# Reshaping a nanobody against a DUF222 protein

The target is a DUF222 domain-containing protein from Propionibacteriales, possibly just one domain of it: MLGRVEFTEAELTIALTAAGKATLAAQSREIRKGRVDVEDSWRALGGYGRYQLLHRLGDQLLPVLASLPDVDRVHGERPSYSAAQVRAAVAEHAEDAGGRLRRQALVLARTALVQTALSALPPWHDPAQQAPGQEPGDDIPDPR

The binder is a nanobody (VHH), which begins as: EVQLVESGGGLVQAGGSLRLSCVASGIILSRFSNAWYRQPPGNERDWVATIILIEKNYADSVKGRFTVSRDNAKNTLYLQMNSLEPEDTATYYCWDVSRNIWGQGTLVTVSS

This is the structural model for those sequences.
Amino acid sequence: MLGRVEFTEAELTIALTAAGKATLAAQSREIRKGRVDVEDSWRALGGYGRYQLLHRLGDQLLPVLASLPDVDRVHGERPSYSAAQVRAAVAEHAEDAGGRLRRQALVLARTALVQTALSALPPWHDPAQQAPGQEPGDDIPDPR
Amino acid sequence: EVQLVESGGGLVQAGGSLRLSCVASGIILSRFSNAWYRQPPGNERDWVATIILIEKNYADSVKGRFTVSRDNAKNTLYLQMNSLEPEDTATYYCWDVSRNIWGQGTLVTVSS
């Protein structure tokens, strides 16, 4: 039984958290070089810092995620989108960047961020195929 | 008319519990981002807790004692406050972060 792509709040939380950690890495050579663990930087933000980052990213990325084409979900698989599909959704929602080259750079950077967010989603579990006593999303990692 | 209305405040002894409610009317509470702030007497507003989708984050001073939650069916944001201390005395405000809409506040007084 195939399901339509419909991101749950839990899935969106995982996606935004992955985007947040990617943002931290993009801003820090020490993280990119492996000298600082991104998980330590994530914890070091504190509750207020994580709130601020996730809120900002949600404003930027949730409309993009919501506009992605519907695809059939397959049990045990992640939804898959081409780079062109993601870029088109990003471009549709991109703000005025003050010029063609700056807009292209914004779209490229945000496309990479959305791709990172989508790749963090767990494989889908069809509720009709779950073992007794399990809930959908049991293998979603703790975003903290 | 768009409003956020806090309730559930009052006078409570240290160690006690209260549950604050914030009911939205005229809008549906954002599923994305909602927050609680508090303003102690004579001080600036302090962040208390935020719920973003299912992610909950807390100020260090309330972590482990307060729980934020949202009931989408009732269009209501909650703050469960346990093990209250005199330092928790403040006016508590709910905030729809996305729309930048604040409630009028509900006063919590914690006595020794």
């Amino acid at each position: 039984m195939l399901g339509r792509v419909e991101f749950t709040e839990a899935e969106l939380t995982i996606a935004l958290t992955a985007a947040g950690k990617a943002t931290l890495a993009a801003q820090s050579r020490e993280i990119r070089k492996g000298r600082v663990d991104v998980e330590d930087s994530w914890r070091a933000l504190g509750g207020y810092g994580r709130y601020q980052l996730l809120h900002r990213l949600g404003d930027q990325l949730l409309p993009v995620l919501a506009s992605l084409p519907d695809v059939d979900r397959v049990h045990g698989e992640r939804p898959s989108y081409s780079a062109a599909q993601v870029r088109a959704a990003v471009a549709e929602h991109a703000e005025d960047a003050g010029g063609r080259l700056r807009r292209q750079a914004l779209v490229l950077a945000r496309t990479a961020l959305v791709q990172t967010a989508l790749s963090a989603l767990p494989p889908w579990h069809d509720p009709a195929q779950q073992a007794p006593g399990q809930e959908p999303g049991d293998d979603i990692p703790d975003p903290r | 008319e768009v409003q956020l209305v806090e309730s559930g405040g009052g006078l409570v002894q240290a160690g006690g519990s209260l549950r604050l409610s914030c009911v939205a009317s005229g809008i549906i509470l954002s599923r994305f981002s909602n927050a609680w702030y508090r303003q102690p007497p004579g001080n600036e507003r302090d962040w208390v807790a935020t719920i973003i989708l299912i992610e909950k984050n807390y100020a260090d001073s309330v972590k482990g004692r307060f729980t934020v939650s949202r009931d989408n069916a009732k269009n209501t944001l909650y703050l469960q406050m346990n093990s209250l201390e005199p330092e928790d005395t403040a006016t508590y405000y709910c905030w729809d972060v996305s729309r930048n809409i604040w409630g009028q506040g509900t006063l919590v007084t914690v006595s020794s």

The site is helical and draws on two stretches of the target, one around E9 and T13, the other from G47 to L62. The binder meets it with all three CDR loops and some framework residues. Numbering runs sequentially along each chain, without an antibody scheme.

Every structure and binding outcome here is a computational prediction, and none comes from an assay. Each step makes substitutions in the parent, the best design up to that point, and is compared with it.

## 1. Positions 28 and 53

The binder changes from I to T at position 28 in CDR1 and from L to F at position 53 in CDR2. I28 has no lasting hold on the target, while L53 rests against the target's E9, L12 and T13. Is the variant predicted to be an improvement or a regression?

An improvement, so it becomes the parent. T28 also stays clear of the target. F53 keeps E9 and L12, gives up T13 and reaches the target's L16 and L62. A larger ring bridging leucines from both stretches is a plausible cause, although the two substitutions are not tested separately.

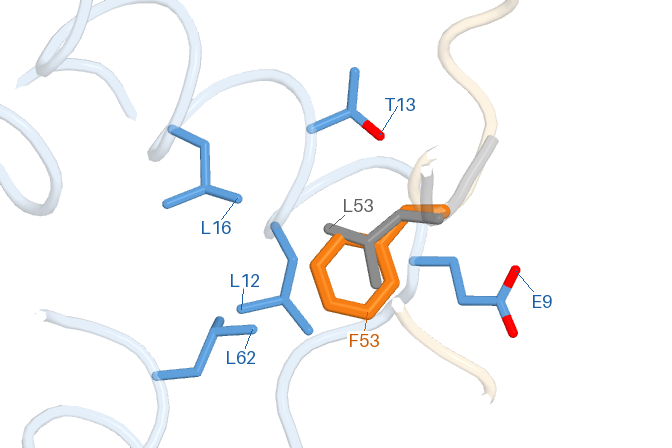
L to F at binder position 53, with the old side chain gray, the new one orange, and target E9, L12, T13, L16 and L62 blue. The close-ups each come from a single predicted structure, whose polar contacts are dashed; the discussion ignores those that don't recur across predictions.

## 2. Position 97

The substitution is V to W at position 97 in CDR3, where the valine leans on the target's H55. True or false: variant and parent are predicted to bind about equally?

False; the variant is predicted to bind worse and is dropped. W97 keeps H55 and hydrogen-bonds to the target's D59. The binder's Y37 gains a hydrogen bond to target Y51, and its W95 meets H55, but its I52 loses H55. The bulky indole may disturb the fit around that histidine by more than the added contacts repay.

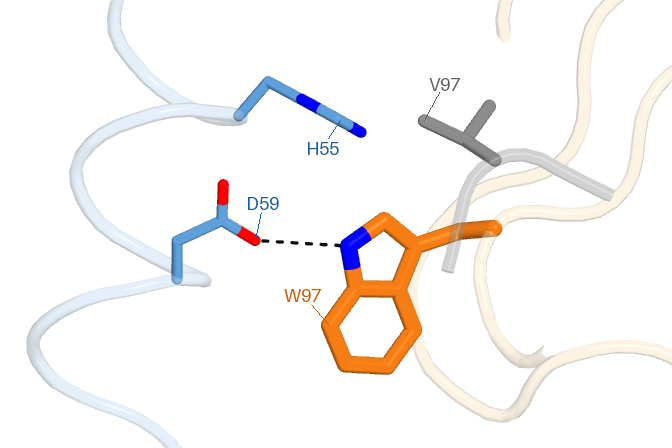
V to W at binder position 97 beside target H55 and D59, with the old binder laid onto the new pose.

## 3. Position 32

The binder's F32, in CDR1, lies against the target's H55, G58 and L62. What does F to D at position 32 do to predicted recognition?

Recognition suffers badly, and the parent stands. No reliable pose emerges, so there are no new contacts to read. Glycine leaves a flat patch on a helix that a ring can cover. Aspartate probably covers little of it, and brings a negative charge near the target's D59.

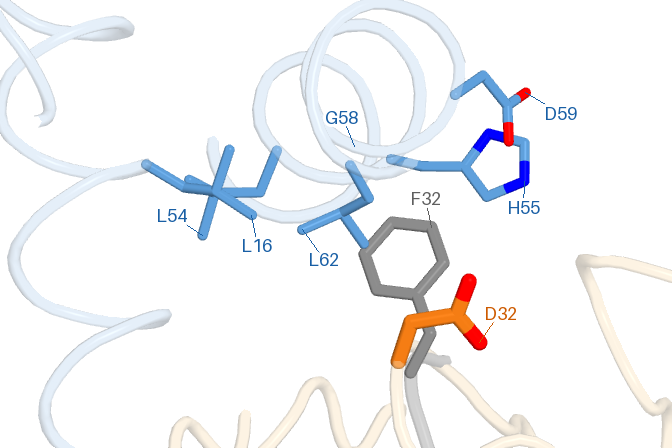
F to D at binder position 32, with target L16, L54, H55, G58, D59 and L62.

## 4. Position 98

The binder's S98, in CDR3, only grazes the target's H55. Should S to D at position 98 be expected to gain binding?

No, it loses predicted binding and is set aside. D98 sits close to the target's D59, and repulsion between the two carboxylates is the likely cost. Even a residue at the rim can matter through its charge.

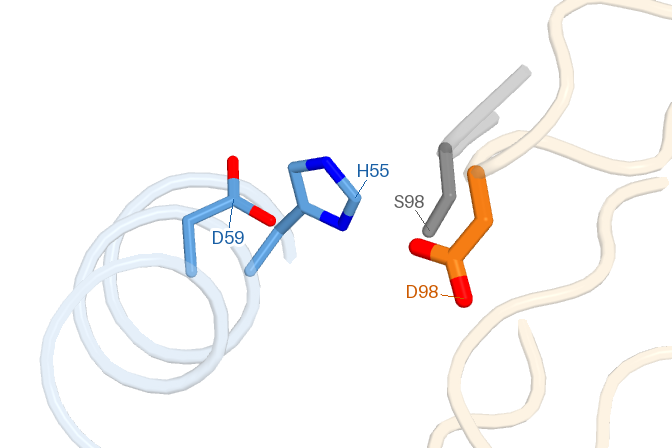
S to D at binder position 98, with target H55 and D59.

## 5. Positions 52 and 54

CDR2 takes I to Y at position 52 and I to R at position 54. In the parent, I52 nestles against the target's Y51, L54 and H55. The binder's I54 touches target E9, A10 and T13, with a backbone hydrogen bond to T13. Does the variant's predicted binding match, exceed or fall short of the parent's?

It falls far short and is discarded, with no trustworthy placement on the target. Both new side chains are larger and more polar than isoleucine, so either might spoil the fit. This step alone cannot separate them.

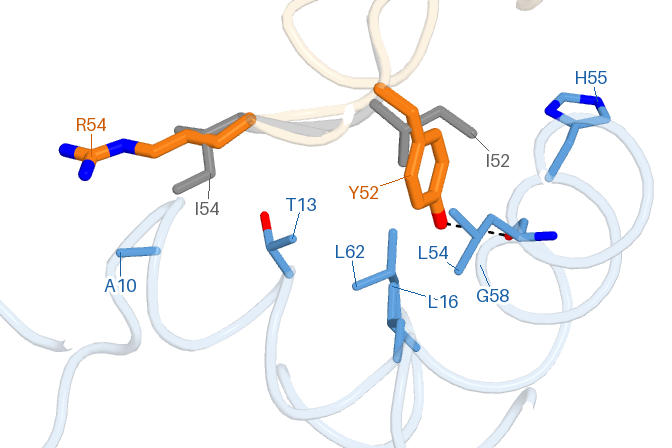
I to Y at binder position 52 and I to R at 54, with target A10, T13, L16, L54, H55, G58 and L62.

## 6. Position 99

The binder's R99, in CDR3, makes no persistent contact with the target. Does R to N at position 99 improve or worsen predicted binding?

It improves it, and the variant is the new parent. N99 does not engage the target either, and the only contact gained is elsewhere, between the binder's E55 and the target's L54. An indirect effect on loop shape or charge is possible, but the contacts do not really explain the gain.

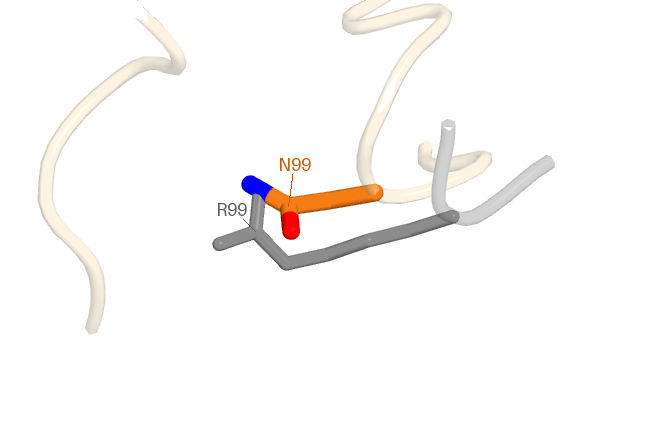
R to N at binder position 99, with no target residue near enough to draw.

## 7. Position 52

Here I to Y at position 52 is made alone, replacing the side chain that sits among the target's Y51, L54 and H55. In predicted binding, is this an advance or a setback?

A large setback, again without a dependable pose, and the parent is kept. The tyrosine probably cannot fit the space that isoleucine fills. It is enough to produce a loss like that of step 5, which leaves the effect of arginine at binder position 54 unknown.

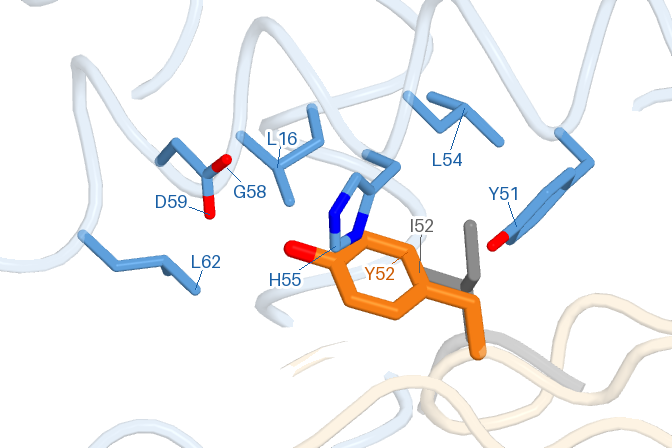
I to Y at binder position 52, with target L16, Y51, L54, H55, G58, D59 and L62.

## 8. Position 54

The substitution is I to A at position 54. The isoleucine touches the target's E9, A10 and T13, and its backbone hydrogen-bonds to T13. Is it true that variant and parent are expected to bind about equally?

True, about equally, so the parent keeps its place. A54 lets go of E9 and A10 but still touches T13 and keeps the hydrogen bond. This suggests that the backbone matters more here than the size of the side chain.

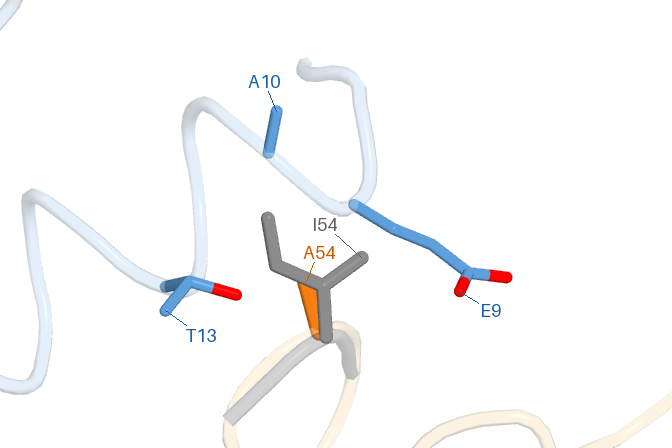
I to A at binder position 54, with target E9, A10 and T13.

## 9. Position 55

The binder's E55, in CDR2, lies against the target's L54. How does E to L at position 55 affect modelled recognition?

Recognition suffers, and the substitution is not kept. L55 merely brushes the target's T13, T17 and L54, while the binder's I52 loses target H55. Pairing leucine with leucine sounds attractive, but the branched side chain seems to settle less well than glutamate and may shift the loop.

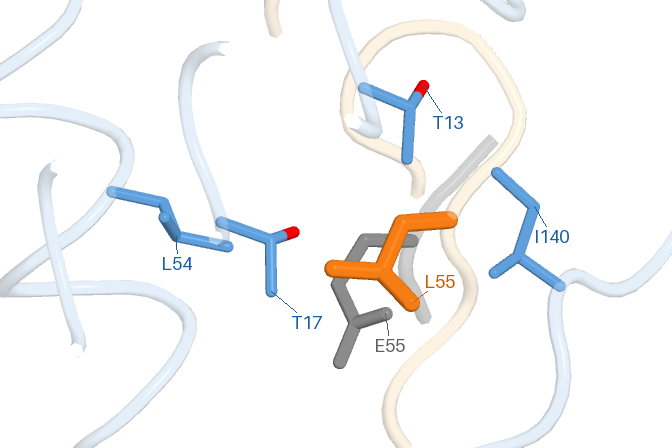
E to L at binder position 55, with target T13, T17, L54 and I140.

## 10. Position 57

The binder's N57, in CDR2, touches the target's G47 and hydrogen-bonds to its R50. Does N to M at position 57 count as a predicted gain in binding?

Yes, and the variant takes over as parent. M57 gives up the hydrogen bond but lies along the target's G47, R50, Y51 and L54. Meanwhile binder I52 loses target Y51, and binder E55 loses target L54. The long, flexible methionine appears to take over that surface, burying enough to outweigh an exposed polar bond.

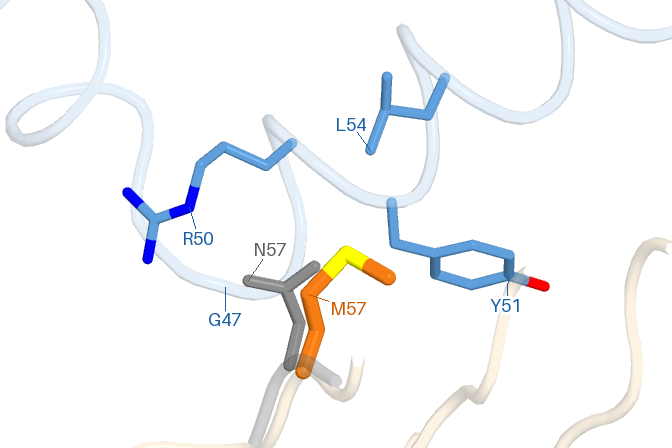
N to M at binder position 57, with target G47, R50, Y51 and L54.

## 11. Position 50

The binder's T50, in CDR2, rests on the target's Y51. With T to V at position 50, is the parent's predicted binding retained, exceeded or missed?

The variant falls short and is left behind. V50 still rests on Y51, which gains a contact from binder I52 and a hydrogen bond from binder Y37. However, the backbone hydrogen bond from binder I54 to target T13 disappears. Exchanging a hydroxyl for a methyl may shift the pose enough to break it.

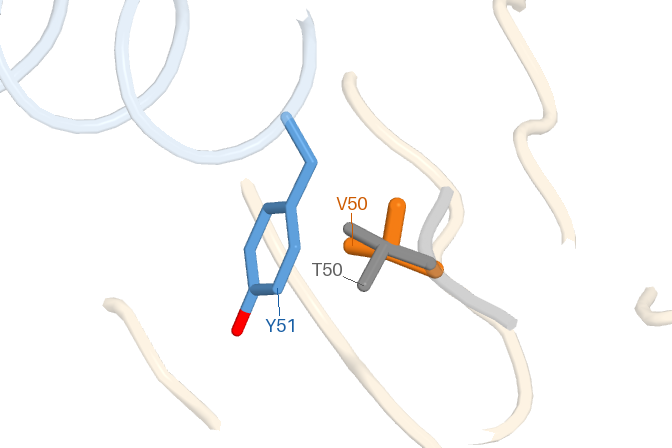
T to V at binder position 50, with target Y51.

## 12. Positions 32 and 53

The substitutions are F to L at position 32 and F to M at position 53. F32 covers the target's H55, G58 and L62, and F53 meets its E9, L12, L16 and L62. Does the pair strengthen or weaken predicted binding?

It weakens it, so both phenylalanines stay. L32 keeps the old partners and adds target D59, while M53 loses target L16. Binder Y37 and I52 pick up target Y51, as in step 11. Flat rings may fill this surface better than aliphatic chains, but the loss cannot be assigned to either position alone.

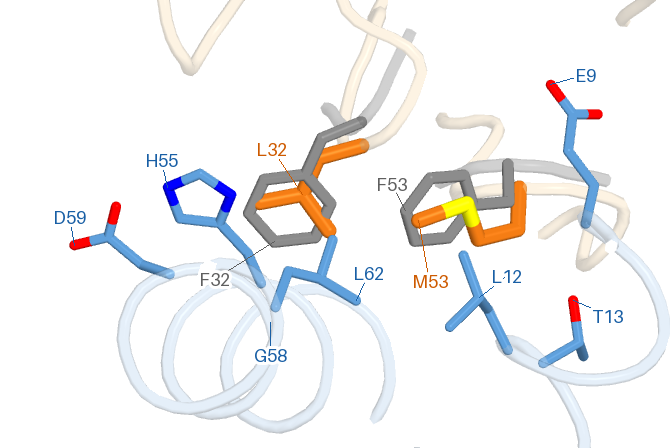
F to L at binder position 32 and F to M at 53, with target E9, L12, T13, H55, G58, D59 and L62.

## 13. Position 32

F to G at position 32 removes the side chain that lies over the target's H55, G58 and L62. Is the predicted result better or worse than the parent?

Far worse, with no credible pose, and it is rejected. Glycine adds no charge, so the loss with aspartate in step 3 need not come from repulsion. Both results point to a need for nonpolar bulk, though glycine may also loosen the loop.

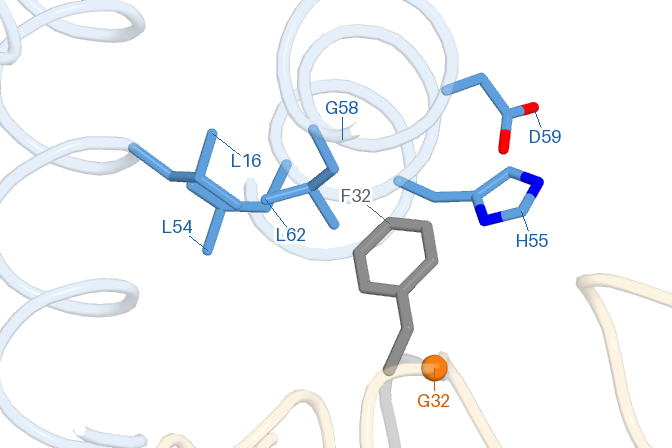
F to G at binder position 32, with target L16, L54, H55, G58, D59 and L62.

## 14. Positions 52 and 98

The binder takes I to P at position 52 and S to D at position 98. I52 now contacts the target's L54 and H55, and S98 skims H55. True or false: predicted binding stays about level?

False; it drops sharply, no convincing pose is found, and the parent remains. D98 alone cost less in step 4, on an earlier parent, so proline probably adds damage by constraining the CDR2 backbone and removing isoleucine's packing. Proline is not tested alone, however.

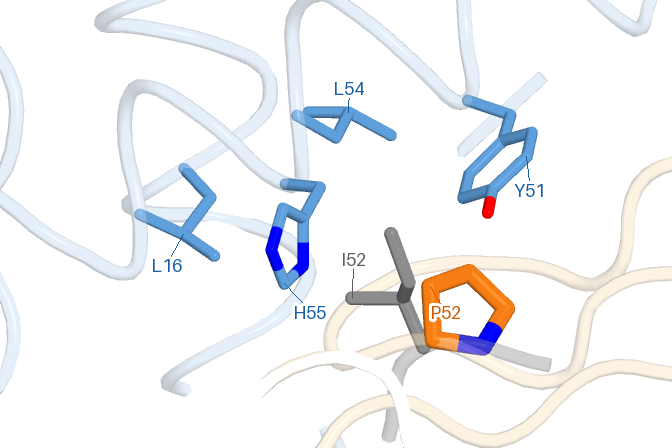
I to P at binder position 52 near target L16, Y51, L54 and H55, with the variant laid onto the earlier design's pose.

## 15. Position 58

The binder's Y58, in CDR2, makes only glancing contact with the target's G47. What effect does Y to R at position 58 have on predicted recognition?

Recognition looks essentially the same, and the tyrosine stays. R58 is just as marginal to G47. A like-charge approach between binder K63 and target R50 goes away without evident benefit, suggesting that this edge contributes little.

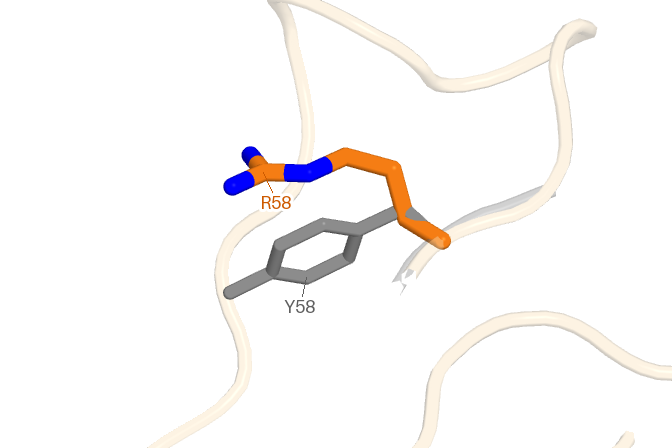
Y to R at binder position 58, with no target residue near enough to draw.

## The resulting design

The best design overall is the variant from step 10: EVQLVESGGGLVQAGGSLRLSCVASGITLSRFSNAWYRQPPGNERDWVATIIFIEKMYADSVKGRFTVSRDNAKNTLYLQMNSLEPEDTATYYCWDVSNNIWGQGTLVTVSS

It carries I to T at position 28, L to F at 53, N to M at 57 and R to N at 99. It is predicted to bind far better than the starting nanobody, and its interface is modelled with confidence.

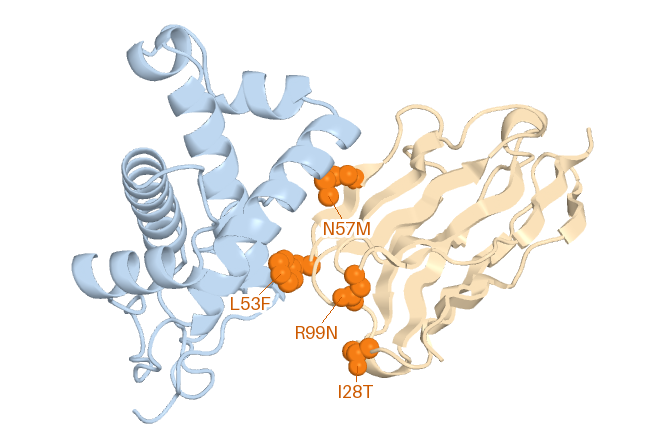
The whole final complex, with the target pale blue, the binder pale orange and the side chains that differ from the start as orange spheres.

## What this target wants

The predictions favor a nonpolar core on the binder: F32 over the target's H55, G58 and L62, F53 reaching its L12, L16 and L62, and M57 along its G47, R50, Y51 and L54. They prefer isoleucine at binder position 52 and a compact valine at 97, both against target H55, and threonine at 50 against target Y51.

Polar contacts surround that core in the model. The binder's R31 and R70 form salt bridges with target E9, its N72 hydrogen-bonds to E9, and its S33 to H55. These residues are never varied, nor is the binder's W47 on target G47, Y48 and Y51, so their importance is untested. Binder position 54 bonds to target T13 through its backbone and tolerates alanine, position 58 tolerates arginine, and position 99 does better with asparagine than arginine for unclear reasons.

The predictions argue against stripping the bulk from binder position 32, crowding 52 or 97 with larger aromatics, placing an acid at 98 beside target D59, or making 50 or 55 more hydrophobic with valine or leucine respectively. They favor added nonpolar surface where it fits the helices without disturbing the rest of the interface.